Researcher: The target is phosphoribosyl-ATP pyrophosphatase: MESDSLEPTSEQSVGTVLGQLEDIISSRKTSDVDQSYTSKLFAGGVAKIGSKVTEEAEELVEAAANESDERVVSEAADLLYHVIVLLAHRDLTLDQVETTLAGRFGVSGLKEKASRK

The starting nanobody, numbered sequentially along its chain, is: QVQLQESGGGLVQAGDSLRLSCAASGRDFWEYDMGWFRQAPGKEREFVAGIDRFVDSTHYADFVKGRFTISRDNVKNTVYLQMNSLKPEDTAVYYCAALSKTLSLSRPENYDYWGQGTQVTVSS

A model of the two together, with the target as the first chain:
Amino acid sequence: MESDSLEPTSEQSVGTVLGQLEDIISSRKTSDVDQSYTSKLFAGGVAKIGSKVTEEAEELVEAAANESDERVVSEAADLLYHVIVLLAHRDLTLDQVETTLAGRFGVSGLKEKASRK
Amino acid sequence: QVQLQESGGGLVQAGDSLRLSCAASGRDFWEYDMGWFRQAPGKEREFVAGIDRFVDSTHYADFVKGRFTISRDNVKNTVYLQMNSLKPEDTAVYYCAALSKTLSLSRPENYDYWGQGTQVTVSS
């Protein structure tokens, strides 16, 4: 599966936007701490990032129980954002997470999809 | 807690440009999503533009897309609204607002802190 550049299509892969987000997050890891919210998270380390992961997970559960579909999706996006920051803090990637999950499904040729072409 | 002060409003002619600034004082400006709202006499306060703190993604009301640009400077603790191709119907008091929770940027009831507003008047 090629992923060099973002090309708008009628359907966009679920993982493509998360990969773009990961690139933004990674670029902010080496920025001055005052440049962004992301840079502040990295400066705070696991304690700061982890508290946000926990907070967003609780808000997602509350939204799923008591709030609109839009709120649930928003909280899920916020949780995923902080999870990606946590992974990046440990120099881990979404690709490694996908590889682990693919292993559970028995998918051979990890990351080599139907692009036999 | 953050305190917000808008500036840059004034009287301009239709077709002109104007840049509003919102200076933030207080702690942790970078932890807030920021928004601009406007209110014309006799009307409800309405969303103009917003910018999130996570990736600086920008959002605009349909009536202002293409003409206005929101941006933020976390070093200067300032939010800007560049307004181009102004129309008489853009006449309003413009408010800067800060949102601490991860909620919709377009809903004024979600915002925790508000500036005093700056008047923009566009004459034909």

Modeller: All structures and binding effects here are computed predictions, with no experimental test behind them.

Researcher: The first design changes the binder's Phe54 to His and Thr102 to Tyr. In CDR2, Phe54 rests against target Tyr37, Tyr81 and His82. In CDR3, Thr102 hydrogen-bonds to target Asp78 and, through its backbone, Arg71. What happens?

Modeller: Predicted affinity is essentially unchanged, so the start remains the working design. His54 gives up His82 but hydrogen-bonds to Asp78, while Tyr102 loses both threonine bonds and makes a backbone bond to target Ser74. Gains and losses may cancel.

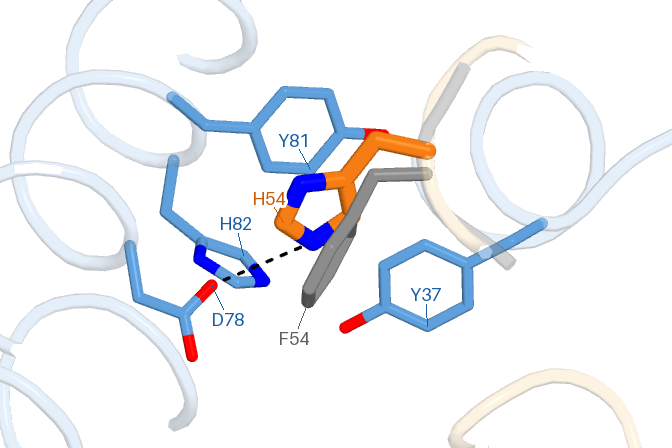
Phe54 to His, with the old side chain gray, the new one orange, and target Tyr37, Asp78, Tyr81 and His82 blue. These views use one predicted model apiece and draw its polar contacts as dashes; the text counts only contacts that most of the models share.

Researcher: What about Trp30 to Leu in CDR1 with Arg53 to Lys in CDR2? Both original residues touch target Tyr37, and Trp30 also meets target Lys40.

Modeller: Predicted binding holds level, and neither mutation is kept. Leu30 retains Lys40 and trades Tyr37 for target Ser36, while Lys53 stays against Tyr37. Conserving hydrophobicity at one position and charge at the other may be enough.

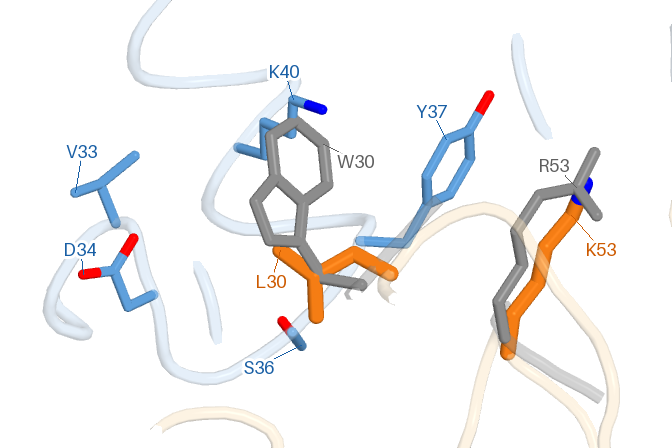
Trp30 to Leu and Arg53 to Lys, with target Ser36, Tyr37 and Lys40.

Researcher: And Leu103 to Ile with Ser106 to Asp, both in CDR3? Leu103 lies against target Arg71, while Ser106 has no lasting contact.

Modeller: That is a large predicted gain, and it becomes the working design. Ile103 touches target Glu70 as well as Arg71. The binder's Ser104 gains hydrogen bonds to Glu70, and its Lys101 a salt bridge to target Glu67, though its Glu31 and Arg53 lose contacts. Isoleucine's branching near the backbone may seat the loop better, but Asp106 could contribute despite having no steady partner.

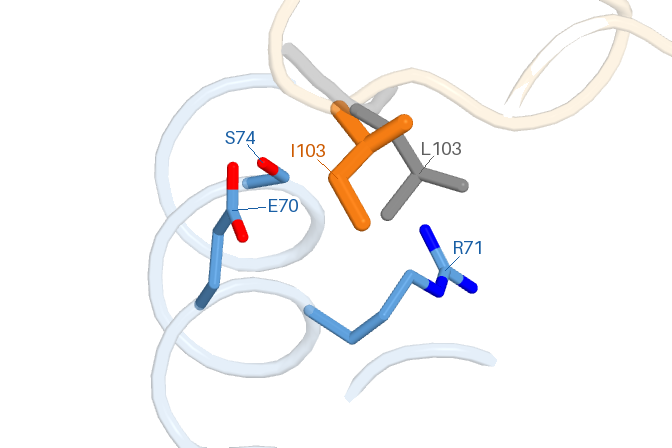
Leu103 to Ile beside target Glu70, Arg71 and Ser74, with the old binder overlaid on the new pose.

Researcher: The binder's Ser104 now hydrogen-bonds to target Glu70 through both backbone and side chain. What does Ser104 to Ile do?

Modeller: It is predicted to impair binding. Ile104 touches Glu70, but both bonds disappear, along with Ile103's contact there and Lys101's salt bridge. Contacts regained outside CDR3 do not compensate. The carboxylate probably needs the hydroxyl partner that isoleucine lacks.

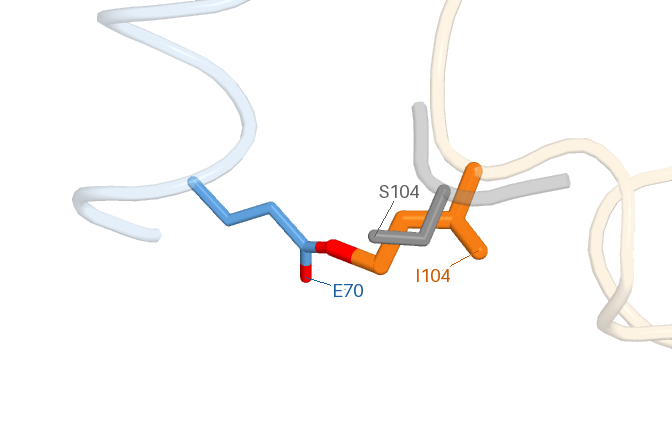
Ser104 to Ile beside target Glu70.

Researcher: In CDR2, Val55 touches target Ile24, and its backbone bonds to target Arg28. How does Val55 to Ile fare?

Modeller: Predicted affinity rises, and Ile55 joins the working design. It keeps the same partners, while the binder's Glu31 gains a salt bridge to target Lys52. The extra carbon plausibly fills the hydrophobic space beside Ile24 more fully.

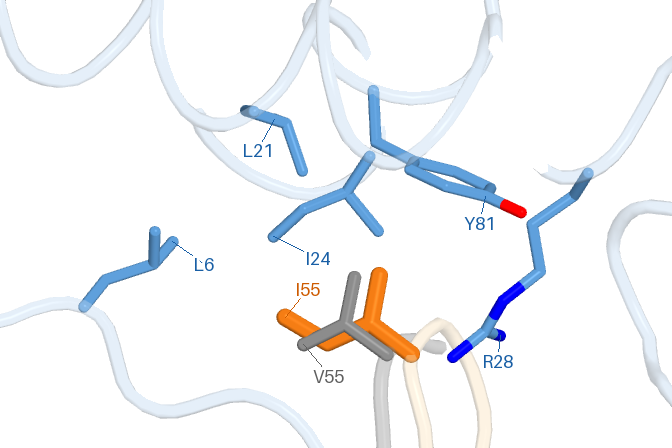
Val55 to Ile among target Leu21, Ile24, Arg28 and Tyr81.

Researcher: Suppose Ile55 to Val, beside target Ile24, comes with Thr102 to Ser. Thr102 currently touches and hydrogen-bonds to target Asp78, with backbone bonds to target Arg71 and Ser74.

Modeller: The pair gives a predicted loss. Ser102 adds a bond to target Glu75 but loses the Ser74 bond and the packing against Asp78. The binder's Arg107 also loses a salt bridge to target Glu70. Returning to valine could explain the result, so serine's share is unclear.

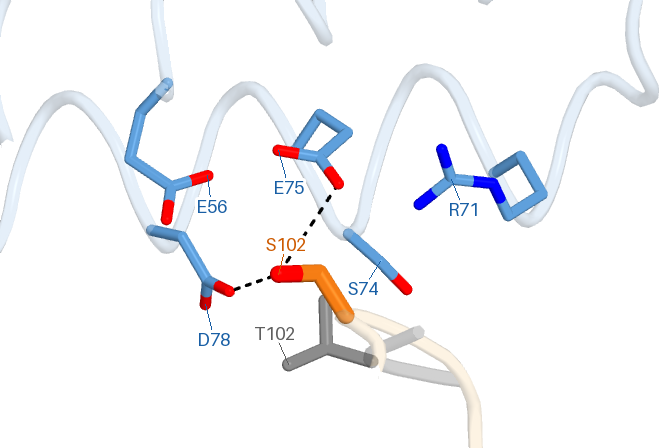
Thr102 to Ser with target Arg71, Ser74, Glu75 and Asp78.

Researcher: What about Ile103 to Phe, where the isoleucine leans on target Glu70 and Arg71?

Modeller: Predicted affinity falls sharply. Phe103 keeps only Arg71, and its loop neighbours suffer too: Lys101 leaves Arg71, and Ser104 loses its backbone bond to Glu70. The rigid ring probably keeps the loop from settling against this helix, so hydrophobicity alone seems insufficient.

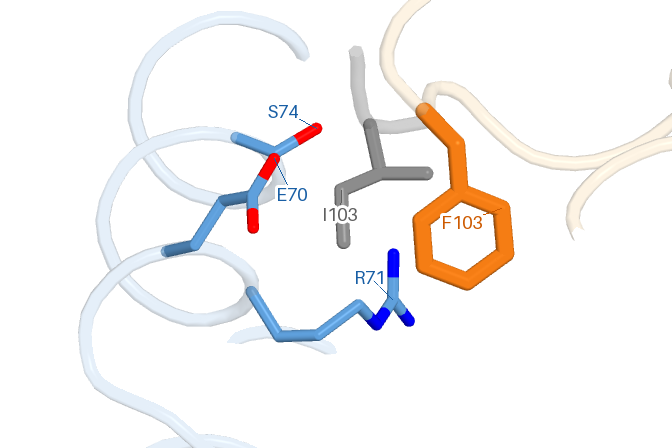
Ile103 to Phe with target Glu70, Arg71 and Ser74.

Researcher: Another design pairs Phe54 to Trp with Arg107 to Asp. Phe54 sits among target Tyr37, Asp78, Tyr81 and His82, with backbone bonds to target Arg28 and Thr38. Arg107, in CDR3, pairs with target Glu70.

Modeller: This is predicted to impair binding severely. Trp54 loses His82 and the Arg28 bond, Asp107 has no steady partner, and the binder's Lys101 and Thr102 shed contacts. The larger ring may fit poorly, and Glu70 may repel the new acid, but the effects cannot be separated.

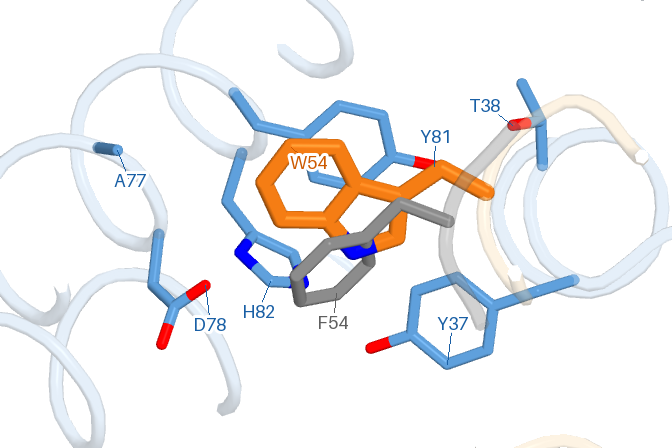
Phe54 to Trp among target Tyr37, Thr38, Asp78, Tyr81 and His82.

Researcher: And Phe54 to Trp, in that same aromatic cluster, with Trp30 to Asp? Trp30 currently touches target Tyr37, Lys40 and Lys48.

Modeller: The predicted loss is large. Asp30 forms a salt bridge with Lys40 but gives up the tryptophan's packing. Trp54 again misses His82 and Arg28, and CDR3 loses contacts. An exposed charge pair may be a poor exchange for a broad nonpolar surface, though either mutation could be responsible.

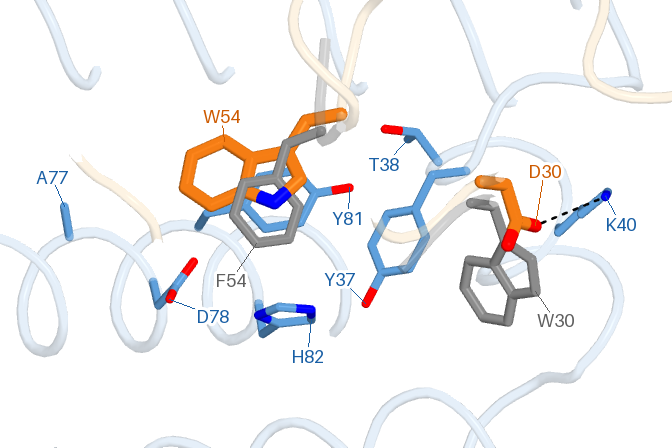
Phe54 to Trp and Trp30 to Asp, with target Tyr37, Thr38, Lys40, Tyr81 and His82.

Researcher: What happens with Ile55 to Val and Ile103 to Arg? The first isoleucine touches target Ile24, the second target Glu70 and Arg71.

Modeller: Predicted affinity falls. Val55 keeps the same partners. Arg103 loses Glu70, despite their opposite charges, and lies close to the positive Arg71. Repulsion there may add to the cost of shortening residue 55.

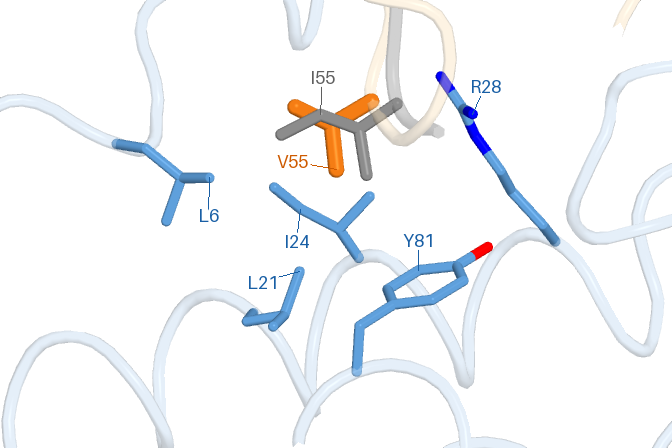
Ile55 to Val among target Leu21, Ile24, Arg28 and Tyr81.

Researcher: At those same positions, starting from the same contacts, what about Ile55 to Tyr with Ile103 to His?

Modeller: Together they bring a large predicted loss. Tyr55 reaches target Leu21 but abandons Ile24 and the Arg28 bond. His103 touches only Arg71, and the binder's Ser104 loses its backbone bond to Glu70, as it does with Phe103. Both sites seem to suit branched aliphatic side chains better than rings.

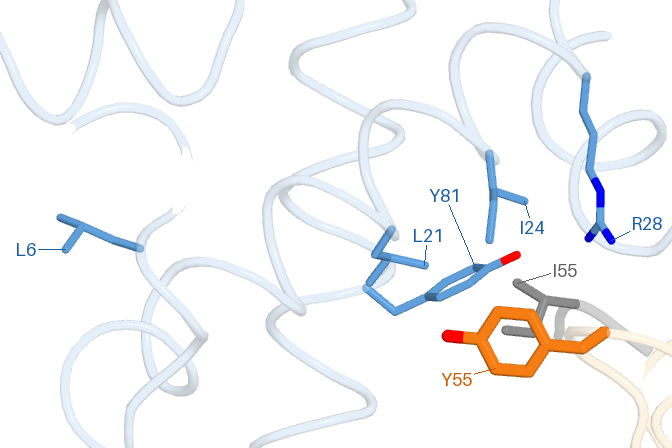
Ile55 to Tyr with target Leu21, Ile24, Arg28 and Tyr81.

Researcher: Next is Glu31 to Pro with Phe54 to Trp. Glu31, in CDR1, pairs with target Lys52, and Phe54 nestles against target Tyr37, Asp78, Tyr81 and His82.

Modeller: Predicted affinity falls steeply. Pro31 loses the salt bridge and only grazes Tyr37. Trp54 keeps its backbone bonds but exchanges His82 for target Ala77. Tryptophan here has now accompanied three large predicted losses, which casts suspicion on it, although it never appears alone.

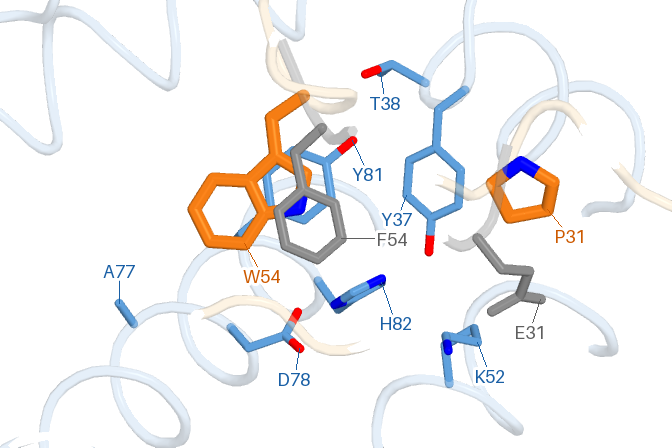
Phe54 to Trp and Glu31 to Pro, with target Tyr37, Lys52, Ala77, Tyr81 and His82.

Researcher: What does Thr102 to Asn do by itself? The threonine bonds to target Arg71, Ser74 and Asp78.

Modeller: It is predicted to impair binding greatly. Asn102 keeps those bonds and adds others to target Glu56 and Glu75. However, the binder's Lys101 loses target Glu67 and Arg71, and its Trp30 loses target Lys48. The added bonds may not repay the cost of stripping water from those acids and adjusting the loop.

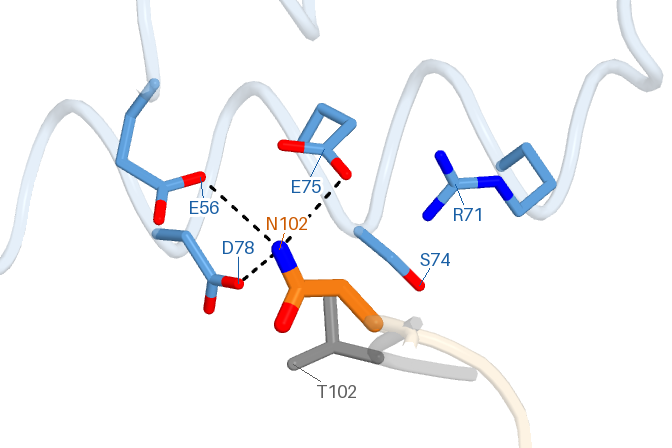
Thr102 to Asn with target Glu56, Arg71, Ser74, Glu75 and Asp78.

Researcher: How about Ser57 to Asp with Arg107 to Gln? Ser57, in CDR2, has no stable contact, while Arg107 forms the salt bridge to target Glu70.

Modeller: The result is a predicted loss. Neither new residue holds on to the target. The binder's Ile55 gains target Leu21, while its Trp30 loses target Lys48. Removing the salt bridge is a plausible cause, though Asp57 may also matter.

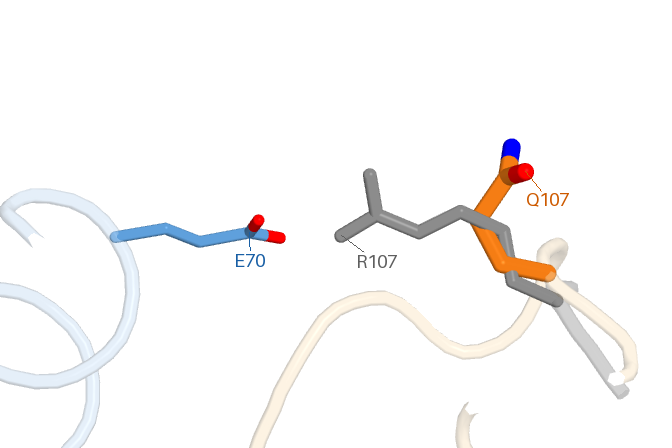
Arg107 to Gln with target Glu70.

Researcher: And Asp52 to Glu with Ser57 to Gly? Neither of these CDR2 residues touches the target consistently.

Modeller: The pair is predicted to improve binding, and both enter the working design. The new residues have no steady partners either, so contacts do not explain the result. Glycine might allow a more comfortable turn in the loop, but neither mutation can be credited individually.

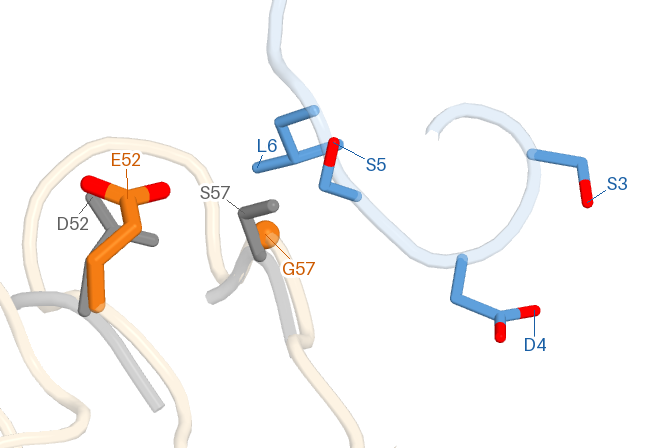
Ser57 to Gly and Asp52 to Glu, with target Ser3, Asp4, Ser5 and Leu6.

Researcher: On that background, what does Ile55 to Tyr do alone? Ile55 still touches target Ile24 and bonds to target Arg28.

Modeller: It causes a large predicted loss. Tyr55 keeps the backbone bond but leaves Ile24 for target Leu21 and Tyr81. With the mutation isolated, the likely reading is that tyrosine is too long and flat for the space that isoleucine fills.

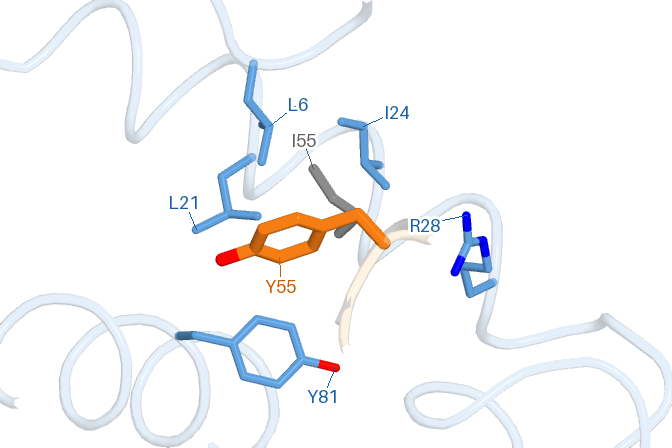
Ile55 to Tyr among target Leu6, Leu21, Ile24, Arg28 and Tyr81.

Researcher: What about Ile55 to Val with Gly57 to Gln? Ile55 has those same contacts, and Gly57 has none that persist.

Modeller: Predicted affinity falls. Val55 retains target Ile24 and Arg28, Gln57 finds no partner, and the binder's Asp56 gains a salt bridge to Arg28. The outcome fits valine filling less space, and losing glycine's flexibility may contribute.

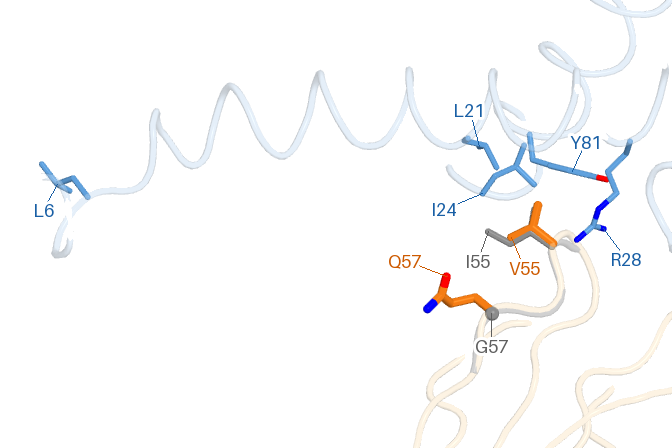
Ile55 to Val and Gly57 to Gln, with target Leu6, Leu21, Ile24 and Arg28.

Researcher: How does Thr102 to Asn fare in this working design? Thr102 still bonds to target Arg71, Ser74 and Asp78.

Modeller: Again the predicted loss is large. Asn102 adds the same bonds to target Glu56 and Glu75, while the binder's Lys101 leaves Arg71 and its Ile103 leaves target Glu70. Size alone seems an unlikely cause, since tyrosine is tolerated alongside His54. In both backgrounds, asparagine appears to win its bonds at its neighbours' expense.

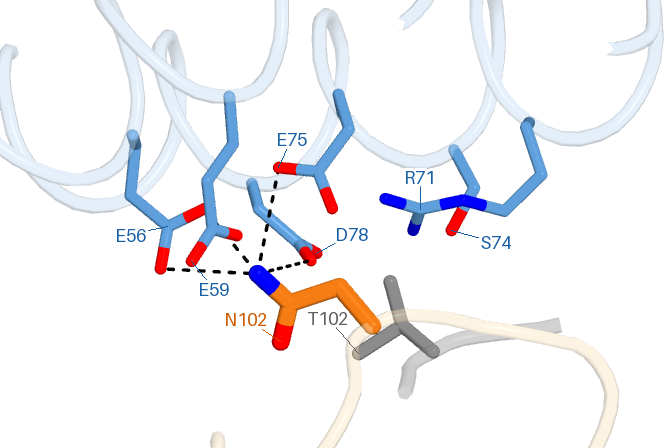
Thr102 to Asn with target Glu56, Glu59, Arg71, Ser74, Glu75 and Asp78.

Researcher: Which design comes out best overall?

Modeller: The one carrying Asp52 to Glu, Val55 to Ile, Ser57 to Gly, Leu103 to Ile and Ser106 to Asp. It shows a large predicted gain over the start, and its interface is modelled with confidence. Its sequence is: QVQLQESGGGLVQAGDSLRLSCAASGRDFWEYDMGWFRQAPGKEREFVAGIERFIDGTHYADFVKGRFTISRDNVKNTVYLQMNSLKPEDTAVYYCAALSKTISLDRPENYDYWGQGTQVTVSS

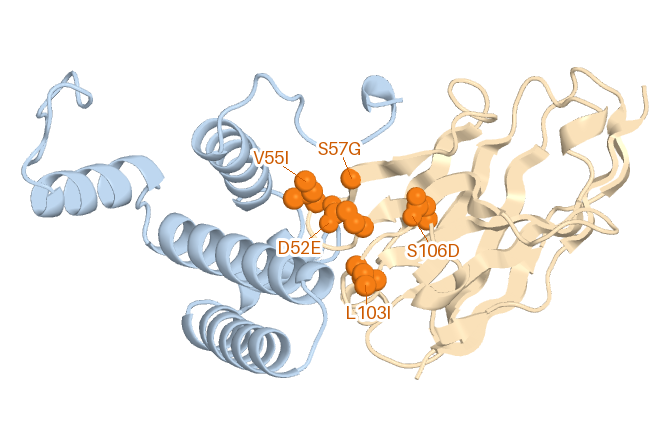
The whole final complex, with the target pale blue, the binder pale orange and the side chains that differ from the start as orange spheres.

Researcher: So what does this target want from a binder?

Modeller: The predictions favor a close fit from CDR2 and CDR3. In CDR3, that means Thr102 bonding to target Arg71, Ser74 and Asp78, a branched aliphatic Ile103 against target Glu70 and Arg71, and a small hydroxyl at 104 for Glu70. In CDR2, they favor a single aromatic ring at 54 among target Tyr37, Tyr81 and His82, and isoleucine over valine at 55 against target Ile24. Glu52 and Gly57 are favored as a pair, without steady contacts. CDR1 supports these loops with a hydrophobic residue at 30 against target Lys40, and with Glu31 paired to target Lys52.

The clearest things to avoid, each a predicted loss on its own, are tyrosine at 55, asparagine at 102, phenylalanine at 103 and isoleucine at 104. Tryptophan at 54, aspartate at 30, proline at 31, arginine or histidine at 103 and replacing Arg107 look unfavorable too, but only on the evidence of paired mutations. Overall, the predictions favor side chains that fit their space and preserve their neighbours' contacts over those that simply add bulk or hydrogen bonds.